The target is a DUF3768 domain-containing protein from Hyphomicrobiales.

Target sequence: MVGFRLPGESEMDKTARVRELNDAFRQTFTSGLIQLSARVNALPDADKAMVLDKVRTQDLFDRDYDPYGEHTFLLVEHDGAVYFARIQYYGADLRRWSDDPSDPIKTVRVLTVMHEEEY

Starting minibinder sequence: MSEKVKKVFKKFKEAAGPMLEKYKKEAEALQKRINELEKEIEAAGGKSEALKKELDEVAALFKKYAFLYEPFQTDYEDKQADKARKGEPPQ

Predicted complex (target, then binder):
């Protein structure tokens, strides 16, 4: 089901739309779910807030970990440690992957933040 | 991007990459089974409790292999929910 390209819409347009949705979610922590790993969740509140703020404000994405430009994977550094953040696209019922990440009605975004040693 | 970040990412890809691909493939297979079960339930008029139970079990496995944990383990979300309950704007 899915996968129809509308007239006048390009693959770059869909990628830009997906990136815009991902950026809006990441920058506000709204319109999606936030999931923290055990070590991130256990950080002192001030350190946790700093890590999450760096995730929200990150504007540097590298093709090595973000090859499609959707802004779904990023790294931030805090107090000598590196943290990973990634966005995954689930269907509205959380029982499957989304089949159209450019459609926010059909997609629940989940951002997961984890410590470099928790992979 | 700092050199430390680049080094950490390279280690992450080498150490975790194959395991994450295996888990992704398992989640995709479970998604196929979920889709099949939903069609079977619809064909049964939404009334088969055995099929609904199997769907719940397979959905739980999908979440595990997709790294979607339930319940969500985040003090940050709990604090936002508390603020909403007290009438405070979300951050």
């Amino acid at each position: 089901m899915v996968g129809f390209r509308l007239p006048g819409e390009s693959e770059m347009d869909k990628t830009a739309r997906v990136r815009e949705l991902n950026d809006a979610f990441r920058q506000t922590f709204t319109s999606g779910l936030i999931q923290l790993s055990a070590r991130v969740n256990a950080l002192p509140d001030a350190d946790k807030a700093m890590v999450l703020d760096k995730v929200r404000t990150q504007d540097l994405f590298d093709r090595d970990y973000d090859p499609y430009g959707e802004h779904t994977f990023l790294l931030v550094e805090h107090d000598g440690a590196v943290y990973f953040a990634r966005i995954q696209y689930y269907g509205a019922d959380l029982r499957r992957w989304s089949d159209d990440p450019s459609d926010p009605i059909k997609t629940v975004r989940v951002l997961t933040v984890m410590h470099e040693e928790e992979y | 991007m700092s050199e430390k970040v680049k080094k950490v990412f390279k280690k992450f890809k080498e150490a975790a990459g194959p395991m994450l691909e295996k888990y992704k493939k398992e989640a995709e297979a479970l998604q196929k089974r979920i889709n099949e079960l939903e069609k079977e339930i619809e064909a049964a008029g939404g009334k088969s409790e055995a099929l609904k139970k199997e769907l719940d079990e397979v959905a739980a496995l999908f979440k595990k292999y997709a790294f979607l944990y339930e319940p969500f383990q985040t003090d940050y979300e709990d604090k936002q929910a508390d603020k909403a309950r007290k009438g405070e704007p979300p951050q």

All structures and binding effects described here are computed, not measured.

The first variant carries Asp75Phe, in the binder's third helix, where the aspartate has no lasting contact with the target. Grafting this change onto the starting design is predicted to loosen its grip. The variant cannot be placed reliably on the target, so contacts offer no explanation. The starting sequence remains the working design.

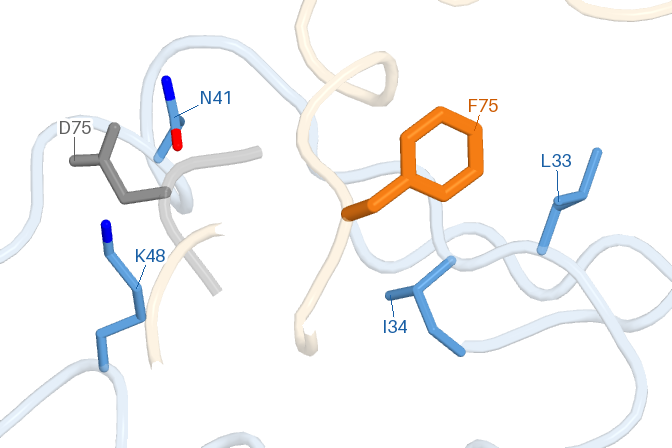
Asp75Phe is overlaid on the earlier pose, with the old side chain in gray, the new one in orange, and target Leu33, Ile34, Asn41 and Lys48 in blue. Only one of the repeated predictions is pictured each time, with dashes for its possible hydrogen bonds; some don't hold up in repeat predictions, and the text doesn't count them.

Lys63Arg alters a third-helix lysine that rests against target Leu94. Our model suggests that the change enhances recognition of the target. The arginine keeps that contact, reaches target Tyr90 and hydrogen-bonds to the Leu94 backbone. Its broad guanidinium group probably suits a site offering both an aromatic ring and a backbone carbonyl. The binder also shifts, and its Lys11 gains a salt bridge to target Glu116. Arg63 enters the working design.

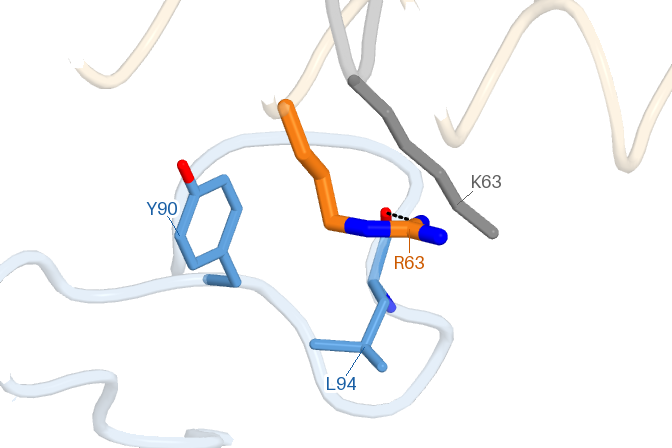
Lys63Arg is shown with target Tyr90 and Leu94.

Phe72Glu replaces a third-helix ring that has no stable partner on the target in the current pose. In our computational screen, the change is predicted to weaken binding. The glutamate finds no partner either, while the binder moves and loses the salt bridge from its Lys11 to target Glu116. The cost in this setting may therefore be indirect, and the change is set aside.

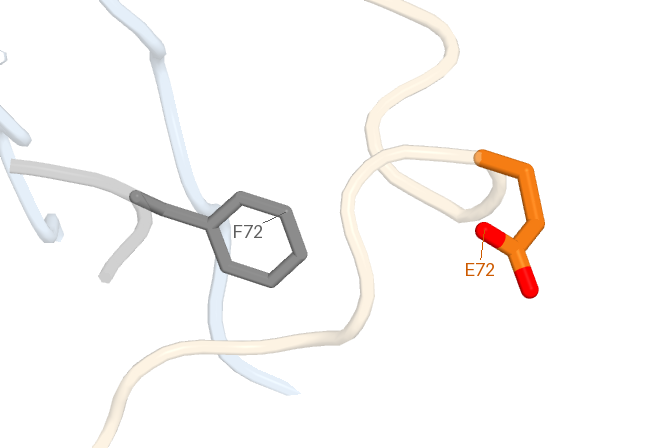
Phe72Glu is shown with the earlier binder overlaid on the new pose and no target residue near enough to draw.

The next variant combines Lys11Ser, Lys24Glu and Phe72Gln, one in each helix. Of the old residues, only Lys11 engages the target, through a salt bridge to Glu116 and a hydrogen bond to its backbone. The predicted interface is likely worse than that of the working design. In a shifted pose, Ser11 only grazes target Tyr119, Glu24 stays unengaged, and Gln72 forms a backbone-to-backbone hydrogen bond with target Ile34. Losing the charge pair is a plausible cause, though it is not isolated. None of these changes is kept.

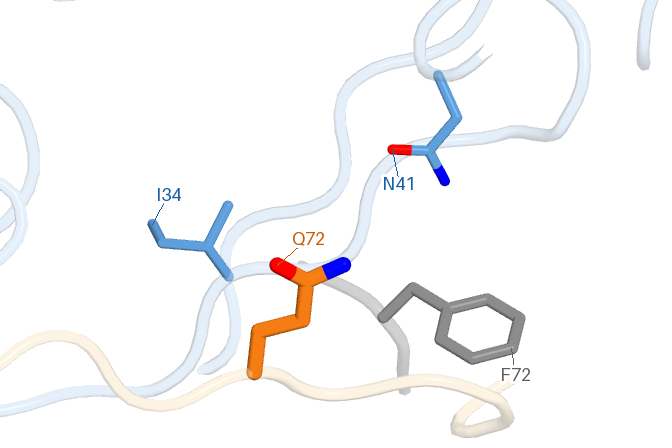
Phe72Gln is shown with target Ile34 and Asn41, the earlier binder overlaid on the new pose.

Phe12Leu trims a first-helix residue that lies against target Phe73 and Tyr119. It is predicted to render the binder neither more nor less potent at binding. Leucine retains the Tyr119 contact and gives up Phe73, which suggests that a smaller hydrophobic side chain is adequate here. The working design keeps Phe12.

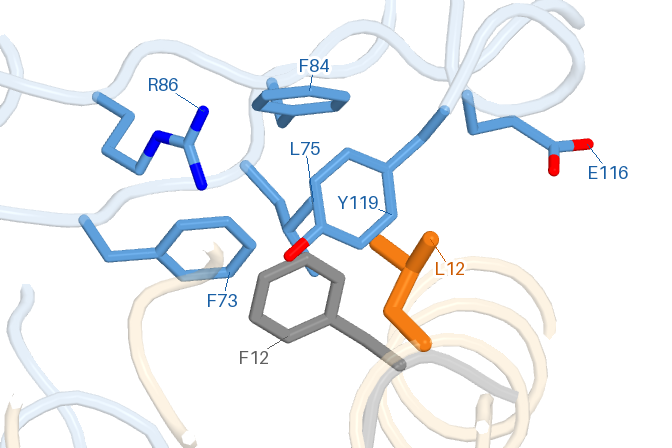
Phe12Leu is shown among target Phe73, Leu75, Phe84, Arg86, Glu116 and Tyr119.

Ala59Tyr, Ala66Phe and Phe67Thr come together in the third helix. Ala59 brushes target Leu94 and Arg95, while Ala66 touches target Trp97 and hydrogen-bonds through its backbone to Gln88. Phe67 covers target Phe84, Arg86, Thr112 and Met114, with a backbone hydrogen bond to Arg86. Grafting these changes onto the working design is predicted to loosen its grip greatly, and no dependable bound arrangement emerges. Large rings may crowd the alanine sites, and threonine may be too small to replace Phe67, but these effects cannot be separated. The variant is dropped.

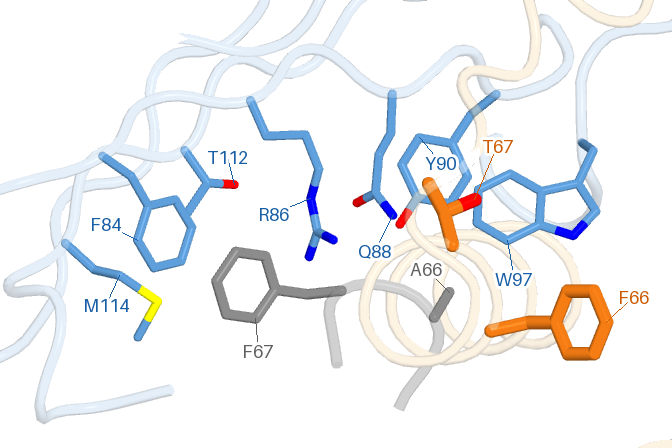
Phe67Thr and Ala66Phe are overlaid on the earlier pose beside target Phe84, Arg86, Gln88, Tyr90, Trp97, Thr112 and Met114.

Another variant joins Phe9Met, Glu38Asp and Glu70Asp. In the first helix, Phe9 sits against target Tyr65, Phe73 and Leu75. Glu38, in the second, forms salt bridges with target Arg95 and Arg96, and Glu70, in the third, pairs with target Arg86. Our model suggests that the combination hinders recognition. The pose shifts, and Met9 meets target Asp62, Tyr65 and Leu75. Asp38 holds only Arg96 and Asp70 has no steady partner, so the shorter acids may lack the reach for these arginines, although the methionine could also contribute. The working design is unchanged.

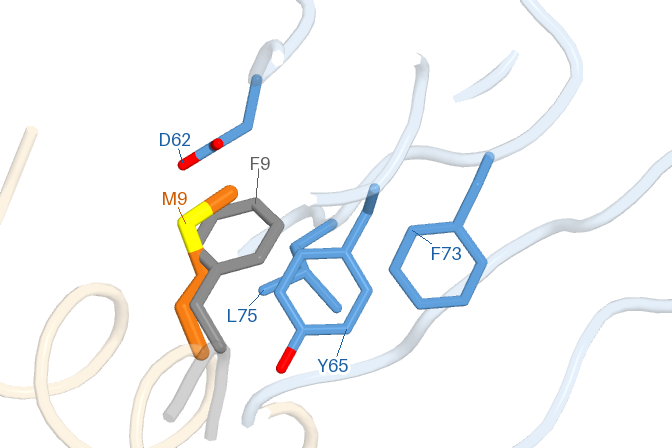
Phe9Met is shown with target Asp62, Tyr65, Phe73 and Leu75.

Asp78Ala removes a third-helix charge that makes no persistent contact with the target. In our computational screen, it is predicted to leave binding about the same. The alanine touches target Tyr68, while binder Tyr76 loses its backbone hydrogen bond to that residue. The two effects may offset each other, and Asp78 stays.

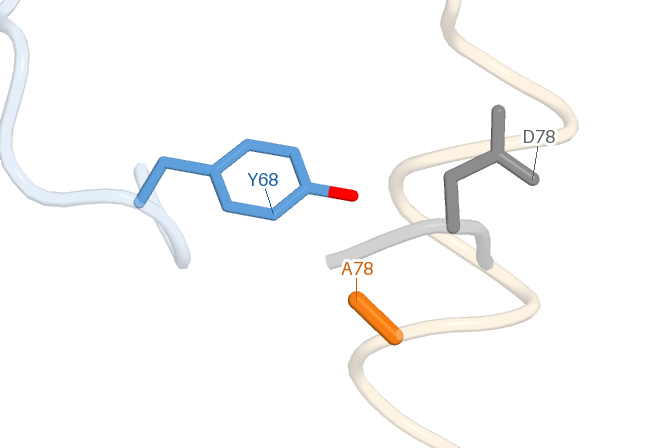
Asp78Ala is shown with target Tyr68, the earlier binder overlaid on the new pose.

Ala66Val, Pro71Met and Asp75Phe all fall in the third helix. Ala66 contacts target Gln88 and Trp97, Pro71 has no regular partner, and Asp75 only skims target Tyr68. The predicted interface is likely far better than that of the working design. The binder settles into a new pose, with Val66 against target Tyr90 and Trp97, Met71 against Phe73, Phe84 and Met114, and Phe75 against Tyr65, Phe73 and Phe84. The nonpolar side chains probably cover these aromatic patches more fully, and removing a proline may steady the helix. No single change can take the credit, and Asp75Phe alone is unfavorable in the starting design. All three are carried forward.

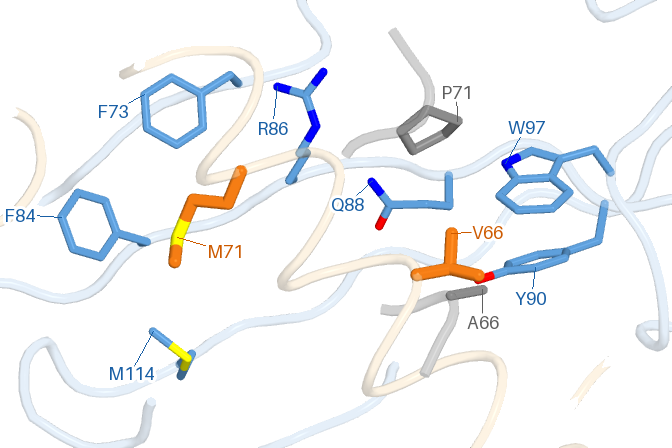
Ala66Val and Pro71Met are shown with target Phe73, Phe84, Arg86, Gln88, Tyr90, Trp97 and Met114.

Phe72Glu returns in this new setting, where the third-helix phenylalanine leans on target Tyr119. The change is predicted to render the binder more potent at binding. Glu72 hydrogen-bonds to Tyr119 through both its backbone and its side chain, and contacts near the binder's amino terminus rearrange. The contrast with the earlier Phe72Glu variant probably reflects the pose, which now gives the glutamate a polar partner. Glu72 joins the working design.

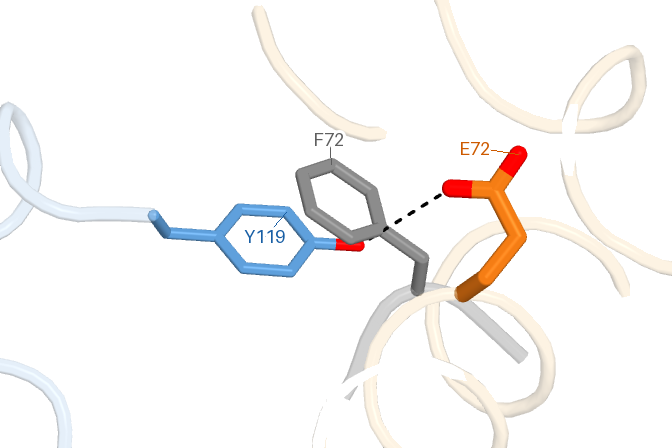
Phe72Glu is shown with target Tyr119.

Glu38Trp replaces the second-helix glutamate that bridges target Arg95 and Arg96 while lying near the similarly charged Asp93. Grafting it onto the working design is expected to loosen its grip sharply. Tryptophan lies against Arg95 but forms neither salt bridge, and binder Gln31 and Ile34 lose their packing against the arginines. Charge pairing here appears to be worth much more than any relief from repulsion by Asp93. Glu38 is retained.

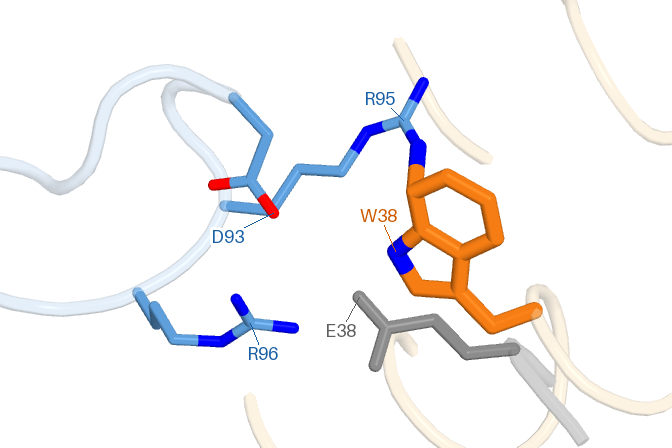
Glu38Trp is shown with target Asp93, Arg95 and Arg96.

Phe12Leu, Val66Ser and Phe75Ala reduce nonpolar bulk in the first and third helices. Phe12 touches target Phe84, Glu116 and Tyr119; Val66 touches Tyr90 and Trp97; and Phe75 touches Phe73, Phe84 and Tyr119. Our model suggests that together they have little effect on recognition. Leu12 still meets Phe84 and Tyr119, and Ser66 keeps both neighbors while adding a hydrogen bond to Trp97. Ala75 falls out of contact, but binder Phe9 now reaches target Phe73. These gains may compensate for the missing ring, or Phe75 may contribute little. The variant is not adopted.

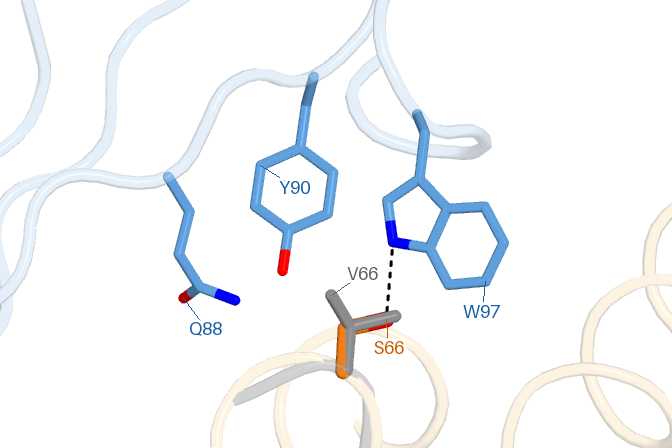
Val66Ser is shown with target Gln88, Tyr90 and Trp97.

Met1Arg, Val5His and Ile34Trp are tested together. Met1, in the amino-terminal loop, contacts target Asp62 and Tyr65. First-helix Val5 nestles against target Leu75 and Val82, and second-helix Ile34 lies along target Arg95. In our computational screen, the set is predicted to weaken binding severely. The modelled complex is too uncertain to assign new contacts. A polar histidine may fit the nonpolar valine site poorly, or tryptophan may crowd Arg95, but the cause is unresolved. The original residues stay.

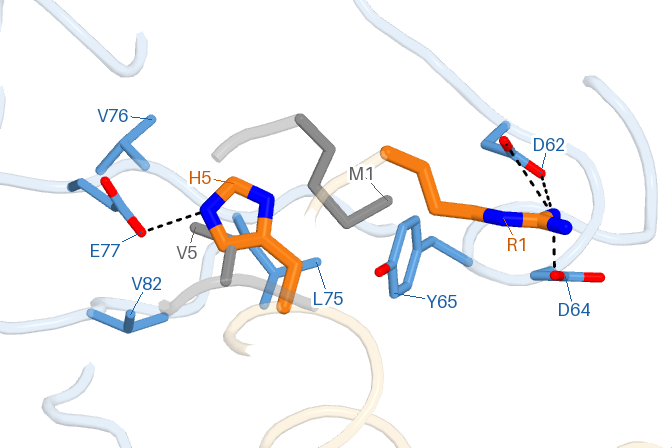
Val5His and Met1Arg are shown with target Asp62, Asp64, Tyr65, Leu75, Val76, Glu77 and Val82.

The following variant carries Gln31Trp in the second helix, with Phe67Leu and Met71Gln in the third. Gln31 hydrogen-bonds to the backbone of target Arg95 and touches Arg96. Phe67 rests on target Arg86, Gln88, Thr112 and Met114, and Met71 on target Phe73, Phe84, Arg86 and Tyr119. The predicted interface is likely far worse than that of the working design, and the binder's position cannot be established. A lost hydrogen bond, reduced packing and a polar amide among aromatic rings could each play a part. These changes are discarded.

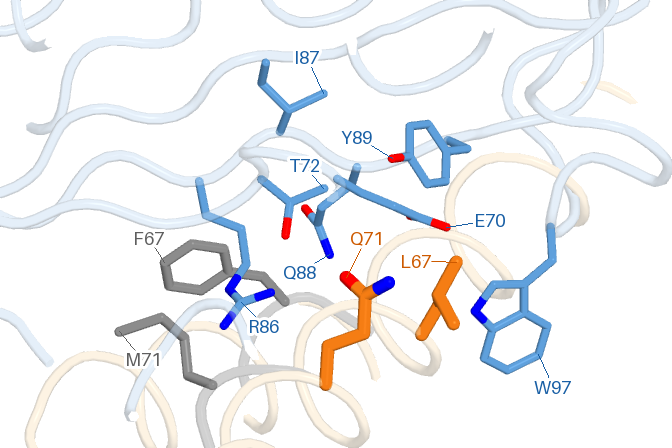
Phe67Leu and Met71Gln are overlaid on the earlier pose beside the target's Glu70, Thr72, Arg86, Ile87, Gln88, Tyr89 and Trp97.

Phe9Trp enlarges the first-helix ring that now contacts target Asp64, Tyr65 and Leu75. It is predicted to leave the binder about as potent at binding as before. Tryptophan keeps Tyr65 and Leu75 and trades Asp64 for target Phe73. The site seems to accommodate a larger ring without rewarding it, and Phe9 remains.

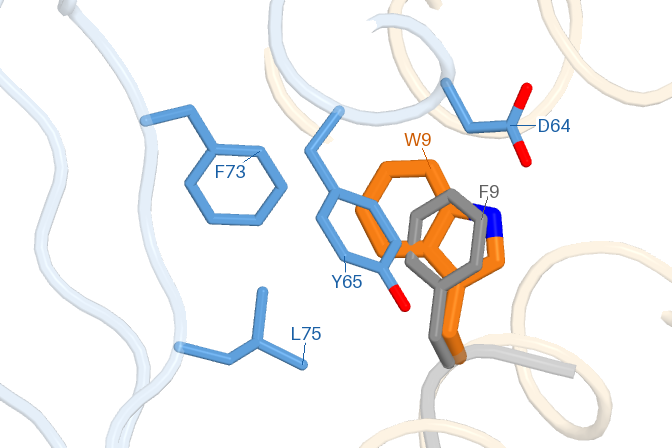
Phe9Trp is shown with target Asp64, Tyr65, Phe73 and Leu75.

Phe9Tyr and Phe12Tyr in the first helix accompany Arg63Met in the third. Phe9 contacts target Asp64, Tyr65 and Leu75, Phe12 contacts target Phe84, Glu116 and Tyr119, and Arg63 engages target Tyr90 and Leu94. Grafting the set onto the working design leaves its predicted grip essentially unchanged. Tyr9 swaps Asp64 for target Phe73, and Tyr12 adds hydrogen bonds to Glu116. Met63 keeps Tyr90 and reaches target Val110 but releases Leu94. Polar contacts gained at one site may balance those lost at another. The working design stays as it is.

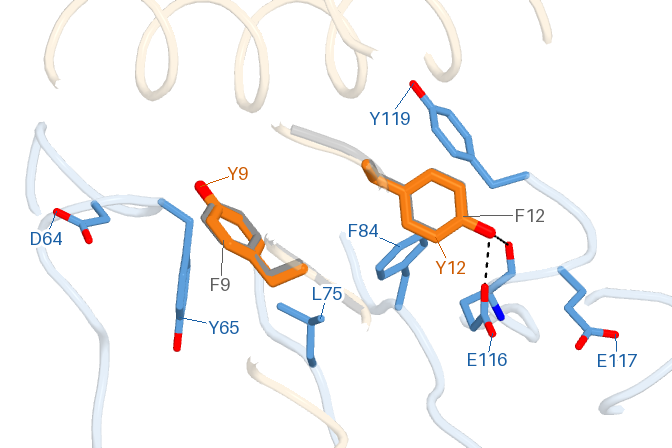
Phe12Tyr and Phe9Tyr are shown with target Asp64, Tyr65, Leu75, Phe84, Glu116, Glu117 and Tyr119.

Leu55Val shortens a third-helix side chain that abuts target Arg95. Our model suggests that it does not appreciably affect recognition. Valine preserves the contact, so either branched side chain appears sufficient. Leu55 is kept.

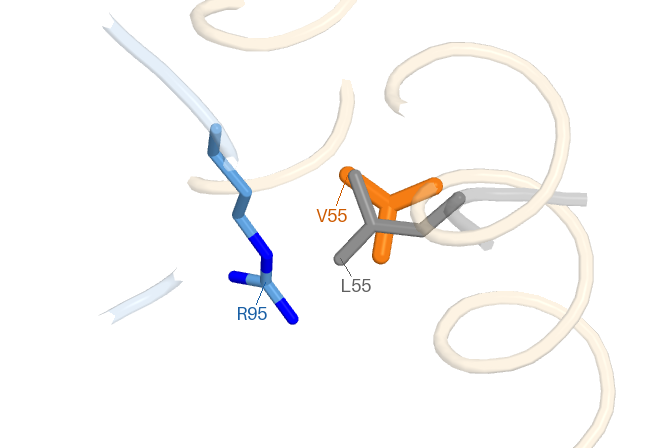
Leu55Val is shown with target Arg95.

The best design overall carries Lys63Arg, Ala66Val, Pro71Met, Phe72Glu and Asp75Phe. It is predicted to bind far better than the starting design, and its interface is modelled with confidence.

Final sequence: MSEKVKKVFKKFKEAAGPMLEKYKKEAEALQKRINELEKEIEAAGGKSEALKKELDEVAALFRKYVFLYEMEQTFYEDKQADKARKGEPPQ

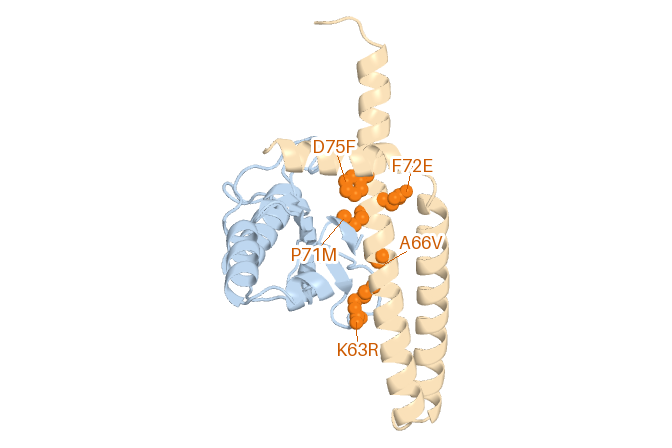
The whole final complex is shown with the target in pale blue, the binder in pale orange, and side chains that differ from the start as orange spheres.

The predictions favor a binder that covers the target's nonpolar strand surface around Phe73, Leu75, Val82, Phe84 and Met114. Binder Val5, Val8, Phe9, Phe12, Phe67, Met71 and Phe75 supply that cover, while Val66 meets target Tyr90 and Trp97. Some positions have latitude: position 9 accepts tryptophan, position 12 leucine, and position 55 valine. Within combined variants, tyrosines at 9 and 12, serine at 66 and alanine at 75 are also tolerated.

Around this core, the predictions favor polar side chains long enough to reach their partners: arginine at 63 for the backbone of target Leu94, glutamate at 38 for target Arg95 and Arg96, and glutamate at 72 when the pose brings it beside target Tyr119. They argue against a bulky neutral residue at 38. Less certainly, because the changes occur in groups, they disfavor shortened acids at 38 and 70, polar residues at 5 and 71, smaller side chains at 67, and large rings at 31, 34, 59 and 66.